# Side-chain choices in a minibinder against a nuclear transport factor 2 family protein

A tryptophan on a strand of the target, a nuclear transport factor 2 family protein, marked the binding site, alongside a phenylalanine from a helix and several proline-bearing loops. Variants of a 70-residue helical minibinder were each compared with the best design so far, called the template. All structures and binding effects described here were computed, and would need experiments to confirm them.

Target sequence: MKKQVKEQQININPENAMNTLTITKTAPPQWLLDFWKEIDDKTFGKGFDCFVEDATCRLGIAEWNGREQIRENLRAFIDTGFTAHHDVTEYWDSGPLKIFRGIVTMKPDDSTKPTVKPVMTHFFYMDEADPTKVRSWVGSVGPVQF

Starting binder and first template: MTEEEKWQSLLLKVQSEDVEYDKEEAIEGIEKLIKLNEEKVKKVEKNSKEWIKYAFTLLFAEQALSQLNQ

Folding the sequences together gives this model.
Amino acid sequence: MKKQVKEQQININPENAMNTLTITKTAPPQWLLDFWKEIDDKTFGKGFDCFVEDATCRLGIAEWNGREQIRENLRAFIDTGFTAHHDVTEYWDSGPLKIFRGIVTMKPDDSTKPTVKPVMTHFFYMDEADPTKVRSWVGSVGPVQF
Amino acid sequence: MTEEEKWQSLLLKVQSEDVEYDKEEAIEGIEKLIKLNEEKVKKVEKNSKEWIKYAFTLLFAEQALSQLNQ
């Protein structure tokens, strides 16, 4: 493994242009699975502790400020009459940014309506002061790839 | 069945693996559903239960439309 190139600030262009952000594909961490399980089981409990108290979330036009608003508004969405299962199929870790994709299976309470499986893509930006916690969550829906 | 209910049904069919639908009809219906929900979100309190329902309808409808137009 090669040593980090030392940056020089005087009259030399910094070597930062040669550094790339390292992105590592791994299995999804347990805290992420615990978060989605809170939603899938409709418990909405301690799995939300992955967010800092003043975390933000953007999902389409929805912009939520605060861990409790995120919890309450997700509960409100789920309470529109379906059960979800979030299956995280890809997880990429760059340290301050986690990117994950997967499929959410949504089964309406009304059994005459079809089960649907939209794709999901999510970005978790970690908190600088506590890098184990999520500061900002951006969710996106992209073209179906599964 | 109202027009809105018809358009919502088309969205659900596009998102389903097991239901057939007419592509041109689905595109037209989902475009109308988007316009309707864009108007609805303006008429309700932001982050109310109704607003959240309309905002998520938009999120899923835009994805479905993108899928159909590729």
């Amino acid at each position: 493994m090669k040593k980090q190139v030392k940056e020089q600030q005087i009259n030399i262009n910094p070597e930062n242009a040669m550094n790339t952000l390292t992105i590592t594909k791994t299995a999804p961490p347990q805290w992420l699975l615990d978060f989605w399980k809170e939603i899938d089981d409709k418990t909405f409990g301690k799995g939300f502790d992955c967010f800092v108290e003043d975390a933000t979330c953007r999902l389409g036009i929805a912009e939520w400020n605060g861990r409790e608003q995120i919890r309450e508004n997700l509960r409100a969405f789920i309470d529109t009459g379906f059960t979800a299962h979030h299956d995280v199929t890809e997880y990429w870790d760059s340290g301050p940014l986690k990117i994950f994709r997967g499929i959410v299976t949504m089964k309406p309470d009304d059994s005459t309506k079809p089960t649907v499986k939209p794709v999901m893509t999510h970005f978790f930006y970690m908190d600088e002061a506590d890098p184990t916690k999520v500061r900002s969550w951006v969710g996106s829906v992209g073209p179906v790839q599964f | 069945m109202t027009e809105e209910e018809k358009w919502q049904s088309l969205l659900l069919k596009v998102q389903s693996e097991d239901v057939e639908y007419d592509k041109e009809e689905a595109i037209e219906g989902i475009e109308k559903l988007i316009k309707l929900n864009e108007e609805k979100v303006k008429k309700v309190e932001k982050n109310s239960k109704e607003w959240i329902k309309y905002a998520f309808t938009l999120l899923f409808a835009e994805q479905a439309l993108s899928q159909l137009n590729q």

## 1. E17F/V19K/Q63I

In the binder, loop residue Glu17 formed a salt bridge with target Lys117, Val19 had no stable partner, and Gln63 on helix 3 rested against target Val141 and Gly142. Together, the substitutions lowered predicted affinity.

The variant could not be placed reliably on the target. Phenylalanine cannot form the salt bridge, which may have contributed, but the three effects were not separated.

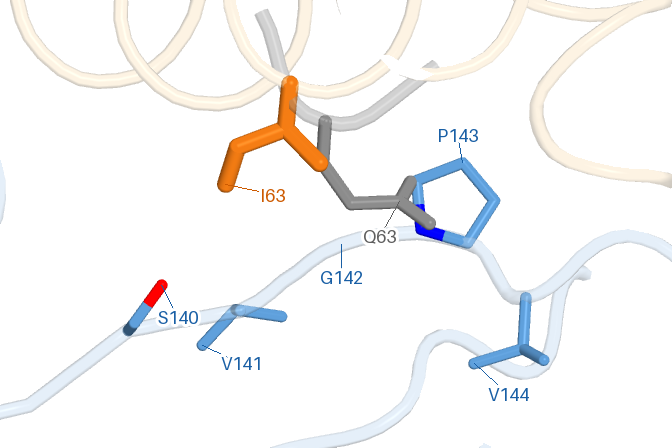
Binder Q63I near target Val141, Gly142 and Pro143, with the old side chain gray, the new one orange and target residues blue. Throughout, dashed lines are the polar contacts of just the one model drawn; the text counts only contacts that most of the models share.

## 2. N47V

Asn47, in the binder loop before helix 3, made a hydrogen bond to target Trp64. With N47V, engagement was predicted to be severely impaired.

No dependable model of the complex emerged. Valine's side chain cannot hydrogen-bond, and its branching restricts backbone shapes, so either the contact or the loop may have suffered.

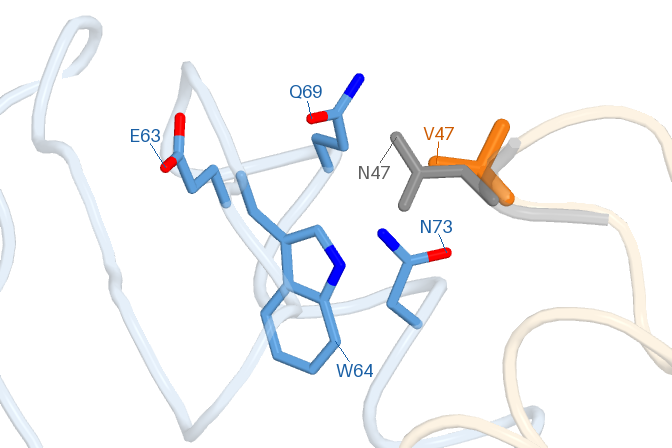
Binder N47V beside target Trp64, Gln69 and Asn73.

## 3. F56W

Phe56, midway along binder helix 3, sat against target Leu59, Trp64 and Phe77. Computed against the template, F56W was strongly negative for binding.

The bound arrangement was uncertain. Tryptophan keeps the aromatic character but adds a second ring, probably more bulk than this hydrophobic patch could accommodate.

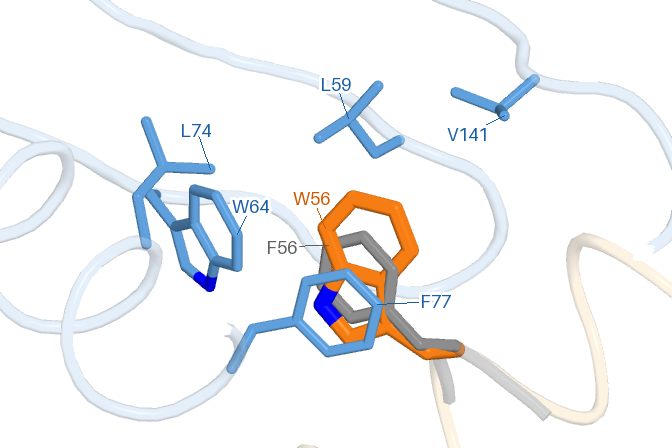
Binder F56W among target Leu59, Trp64 and Phe77.

## 4. A55Y

The methyl group of Ala55, on binder helix 3, met target Ile61. A55Y sharply lowered predicted affinity.

The model did not settle on a placement. Alanine lets a helix approach its partner closely, and a tyrosine ring plausibly held the surfaces apart.

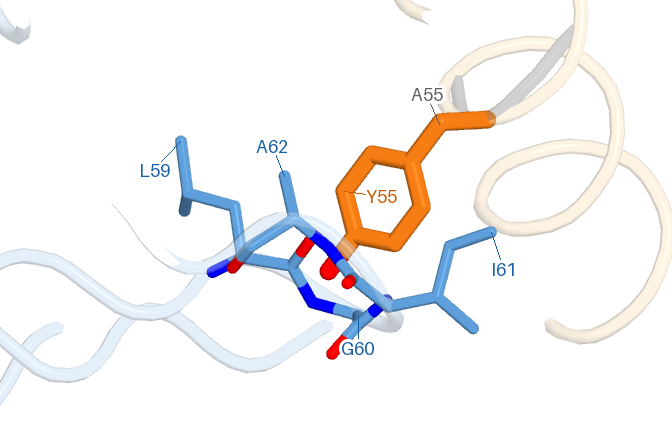
Binder A55Y, laid onto the template's pose, near target Leu59, Gly60, Ile61 and Ala62.

## 5. F60I

Phe60 on binder helix 3 touched target Phe77, Met106 and Pro118. Once the binder took on F60I, its modelled engagement was impaired.

New contacts could not be assigned with confidence. Isoleucine is also hydrophobic, so the loss suggested that the reach and flat shape of the ring mattered.

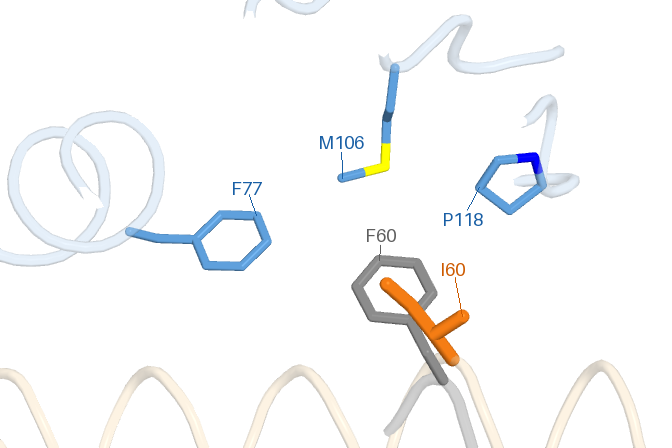
Binder F60I with target Phe77, Met106 and Pro118.

## 6. S16E

Binder loop residue Ser16 only grazed target Pro114, Thr115 and Val116. The computed outcome of S16E was about flat for binding, and the template was retained.

Glu16 leaned on target Pro114, while binder Phe60 lost contact with target Pro118. These changes may have offset each other, or both may have mattered little.

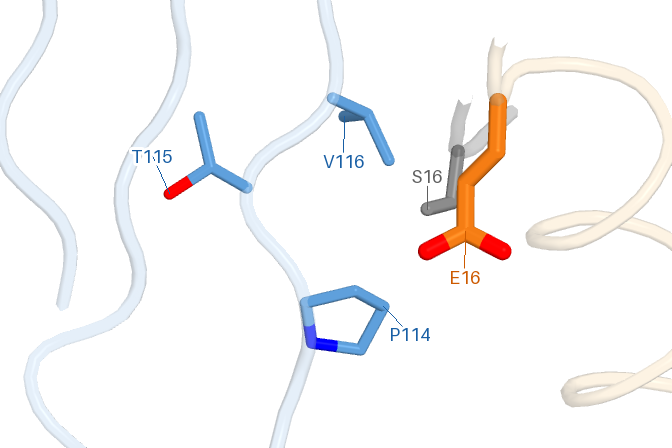
Binder S16E alongside target Pro114, Thr115 and Val116.

## 7. I52V/A61L/Q63N

On binder helix 3, Ile52 contacted target Asn73 and Phe77, Ala61 had no lasting contact, and Gln63 met target Val141 and Gly142. This combination greatly reduced predicted affinity.

No trustworthy pose was obtained. Shortening two interface side chains could have loosened the packing, and leucine could have crowded the binder's own helices, but no single cause was isolated.

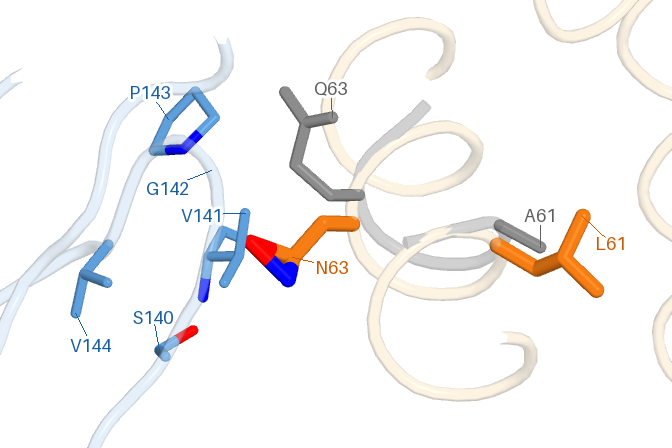
Binder Q63N/A61L, with the target stretch from Ser140 to Val144.

## 8. L58Y

Leu58 on binder helix 3 made only glancing contact with target Ile61. With L58Y, engagement was expected to be much weaker.

The complex could not be modelled confidently, and so slight an original contact did not explain the loss. Tyrosine may have crowded the interface or disturbed the binder's fold.

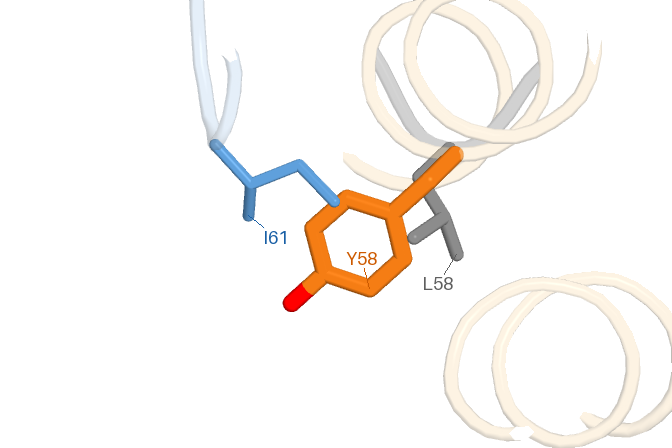
Binder L58Y next to target Ile61.

## 9. Q67V

Gln67, near the end of binder helix 3, brushed target Val144. Relative to the template, Q67V left computed binding about level and was not kept.

Val67 settled against target Pro143, while the contact between binder Phe60 and target Pro118 disappeared. A hydrophobic contact at this edge apparently brought no net benefit.

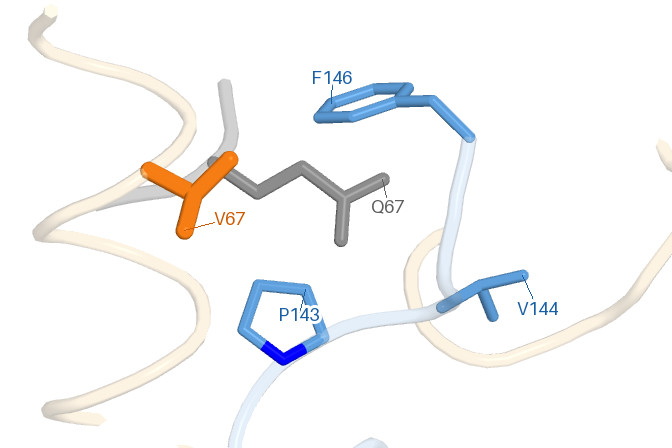
Binder Q67V near target Pro143, Val144 and Phe146.

## 10. F56M

This substitution returned to binder Phe56, whose ring lay against target Leu59, Trp64 and Phe77. F56M raised predicted affinity greatly, and the variant became the template.

In this model Met56 retained only the contact with target Phe77, so added contacts did not explain the gain. Taken with F56W, the result suggested a tight space that suited a slim, flexible side chain better than a rigid ring.

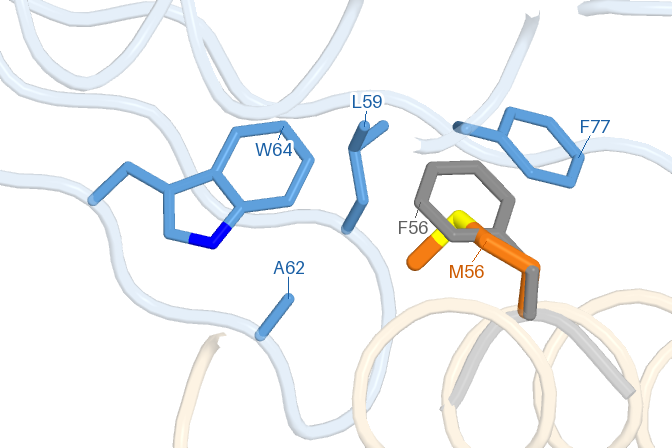
Binder F56M among target Leu59, Ala62, Trp64 and Phe77.

## 11. L12D

Leu12 on binder helix 1 rested on target Pro114. With L12D, engagement was predicted to be strongly enhanced, and the substitution joined F56M in the template.

Asp12 touched target Pro114 and Val116. Binder Glu17 also regained its packing and salt bridge with target Lys117, which had lapsed in the previous template. A shorter, charged side chain may have let this region sit better against the lysine-bearing target loop, although Asp12 itself formed no salt bridge with the target.

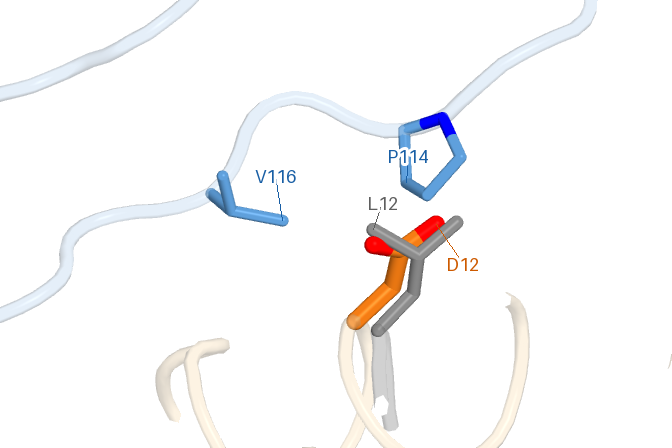
Binder L12D beside target Pro114 and Val116.

## 12. Q15M/K49D/A55V

Binder Gln15 on helix 1 touched target Val116 and Pro118 and shared a backbone hydrogen bond with Lys117. On helix 3, Lys49 lay against target Asp79 and Thr80, hydrogen-bonding to the Asp79 backbone, while Ala55 met target Ile61. The computed outcome was strongly negative for binding.

The binder adopted a different pose, with Met15 and Asp49 lacking stable partners and Val55 against target Phe123. Repulsion between Asp49 and target Asp79, or extra bulk at position 55, might have displaced it.

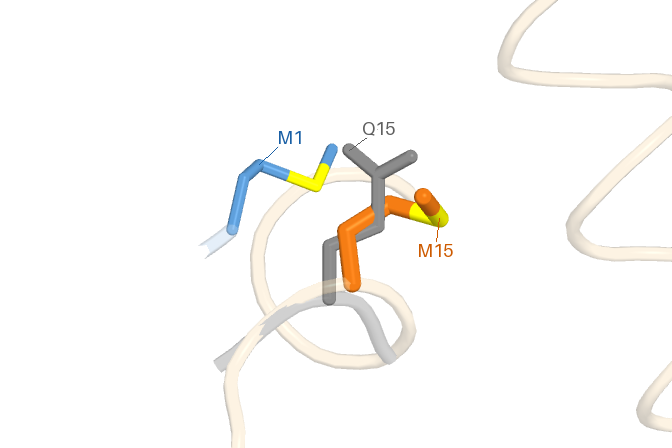
Binder Q15M near target Met1, with the old binder laid onto the new pose.

## 13. Y54R/L58I/L59F

Along binder helix 3, Tyr54 had no consistent target contact, Leu58 skimmed target Ile61, and Leu59 now touched the target's own Leu59. These substitutions raised predicted affinity, and all three entered the template.

Arg54 and Ile58 engaged the target as little as their predecessors had, whereas Phe59 spread across target Leu59, Gly139, Ser140 and Val141. A broad ring can lie well over small residues, making L59F a plausible contributor, though it was never tested alone.

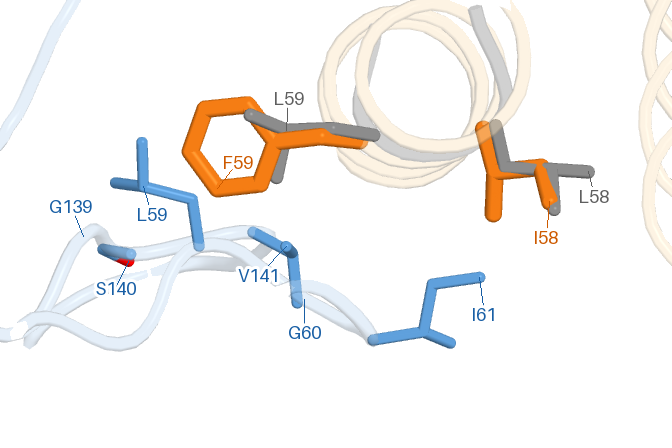
Binder L59F/L58I with target Leu59, Ile61, Gly139, Ser140 and Val141.

## 14. E62Q

Glu62 on binder helix 3 lay against target Val141. With E62Q, modelled engagement was essentially preserved, and the template stayed as it was.

Gln62 made the same contact. The valine probably met the hydrocarbon portion common to both side chains, leaving the charge unimportant.

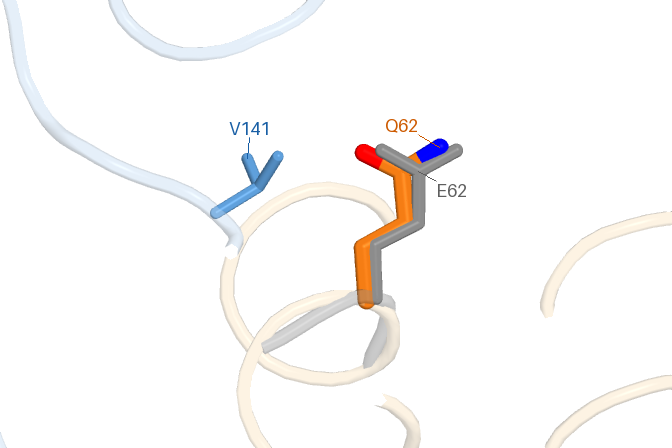
Binder E62Q beside target Val141.

## 15. K49Q/F59Y/Q63L

Binder Lys49 engaged target Asp79 and Thr80, and Phe59 covered target Leu59 and Gly139 through Val141. Binder Gln63 now touched target Val119 and Val141 and hydrogen-bonded to the backbones of Val119 and Ser140. Computed against the template, the variant was roughly neutral and was not adopted.

Gln49 still touched target Thr80 but bonded to the backbone of target Ala76. Tyr59 kept most of the ring's contacts and bonded to the target Ser140 backbone, while Leu63 retained only target Val141. The new hydrogen bonds may have compensated for those lost.

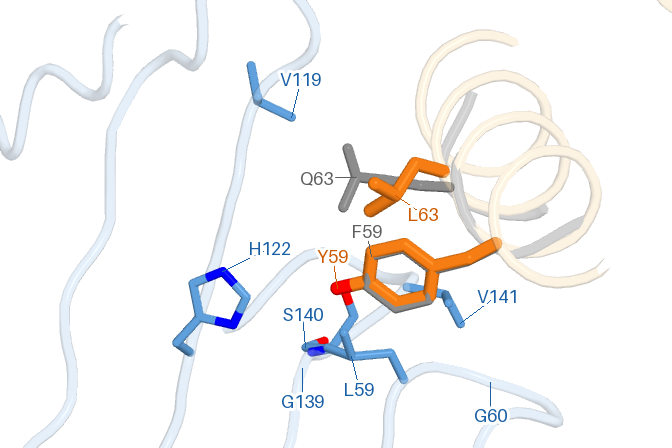
Binder F59Y/Q63L with target Leu59, Val119, Gly139, Ser140 and Val141.

## 16. N47D/W51M/E62M

Binder Asn47 hydrogen-bonded to target Trp64, Trp51 on helix 3 covered target Ile61 and Ala62, and Glu62 met target Val141. The substitutions lowered predicted affinity.

Asp47 lost the hydrogen bond and merely brushed target Gln69 and Asn73, Met51 had no stable partner, and Met62 stayed on target Val141. Binder Ile52 lost its contact with target Trp64, although Ala55 and Ile58 gained packing against target Ala62 and Ile61, respectively. The losses around positions 47 and 51 seemed the likeliest cause.

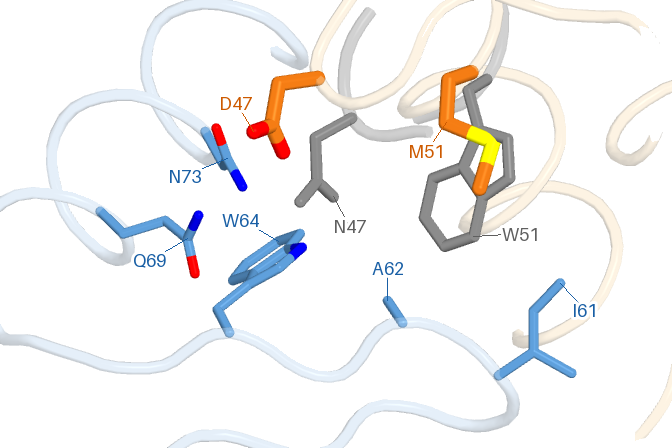
Binder N47D/W51M near target Ile61, Ala62, Trp64, Gln69 and Asn73.

## The best design and what the target favored

Variant 13, carrying L12D/Y54R/F56M/L58I/L59F, ranked best. It had a confidently modelled interface and was predicted to bind far better than the starting design.

Final sequence: MTEEEKWQSLLDKVQSEDVEYDKEEAIEGIEKLIKLNEEKVKKVEKNSKEWIKRAMTIFFAEQALSQLNQ

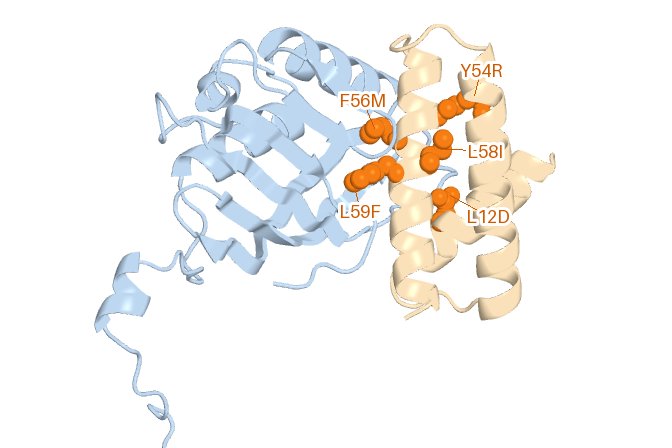
The whole final complex, with the target pale blue, the binder pale orange and side chains that differ from the start as orange spheres.

The predictions favored a hydrophobic face on binder helix 3, with each side chain sized to its place. Position 56 did best with flexible methionine, which in the final model touched target Leu59, Trp64 and Phe77. Phenylalanine suited position 60, against target Phe77, Met106 and Pro118, and the leading variants had an aromatic ring at 59. Binder Trp51 and the small Ala55 met target Ile61, while Ile52 reached target Trp64, Asn73 and Phe77.

Around that face, the models favored polar binder residues: Asn47 bonded to target Trp64, and Asp12, Gln15 and Glu17 lined the target loop from Pro114 to Pro118. Positions 16, 62 and 67 tolerated the single substitutions tried, and 49 and 63 accepted change in one combination. The clearest things to avoid were tryptophan at 56, tyrosine at 55 or 58, and valine at 47.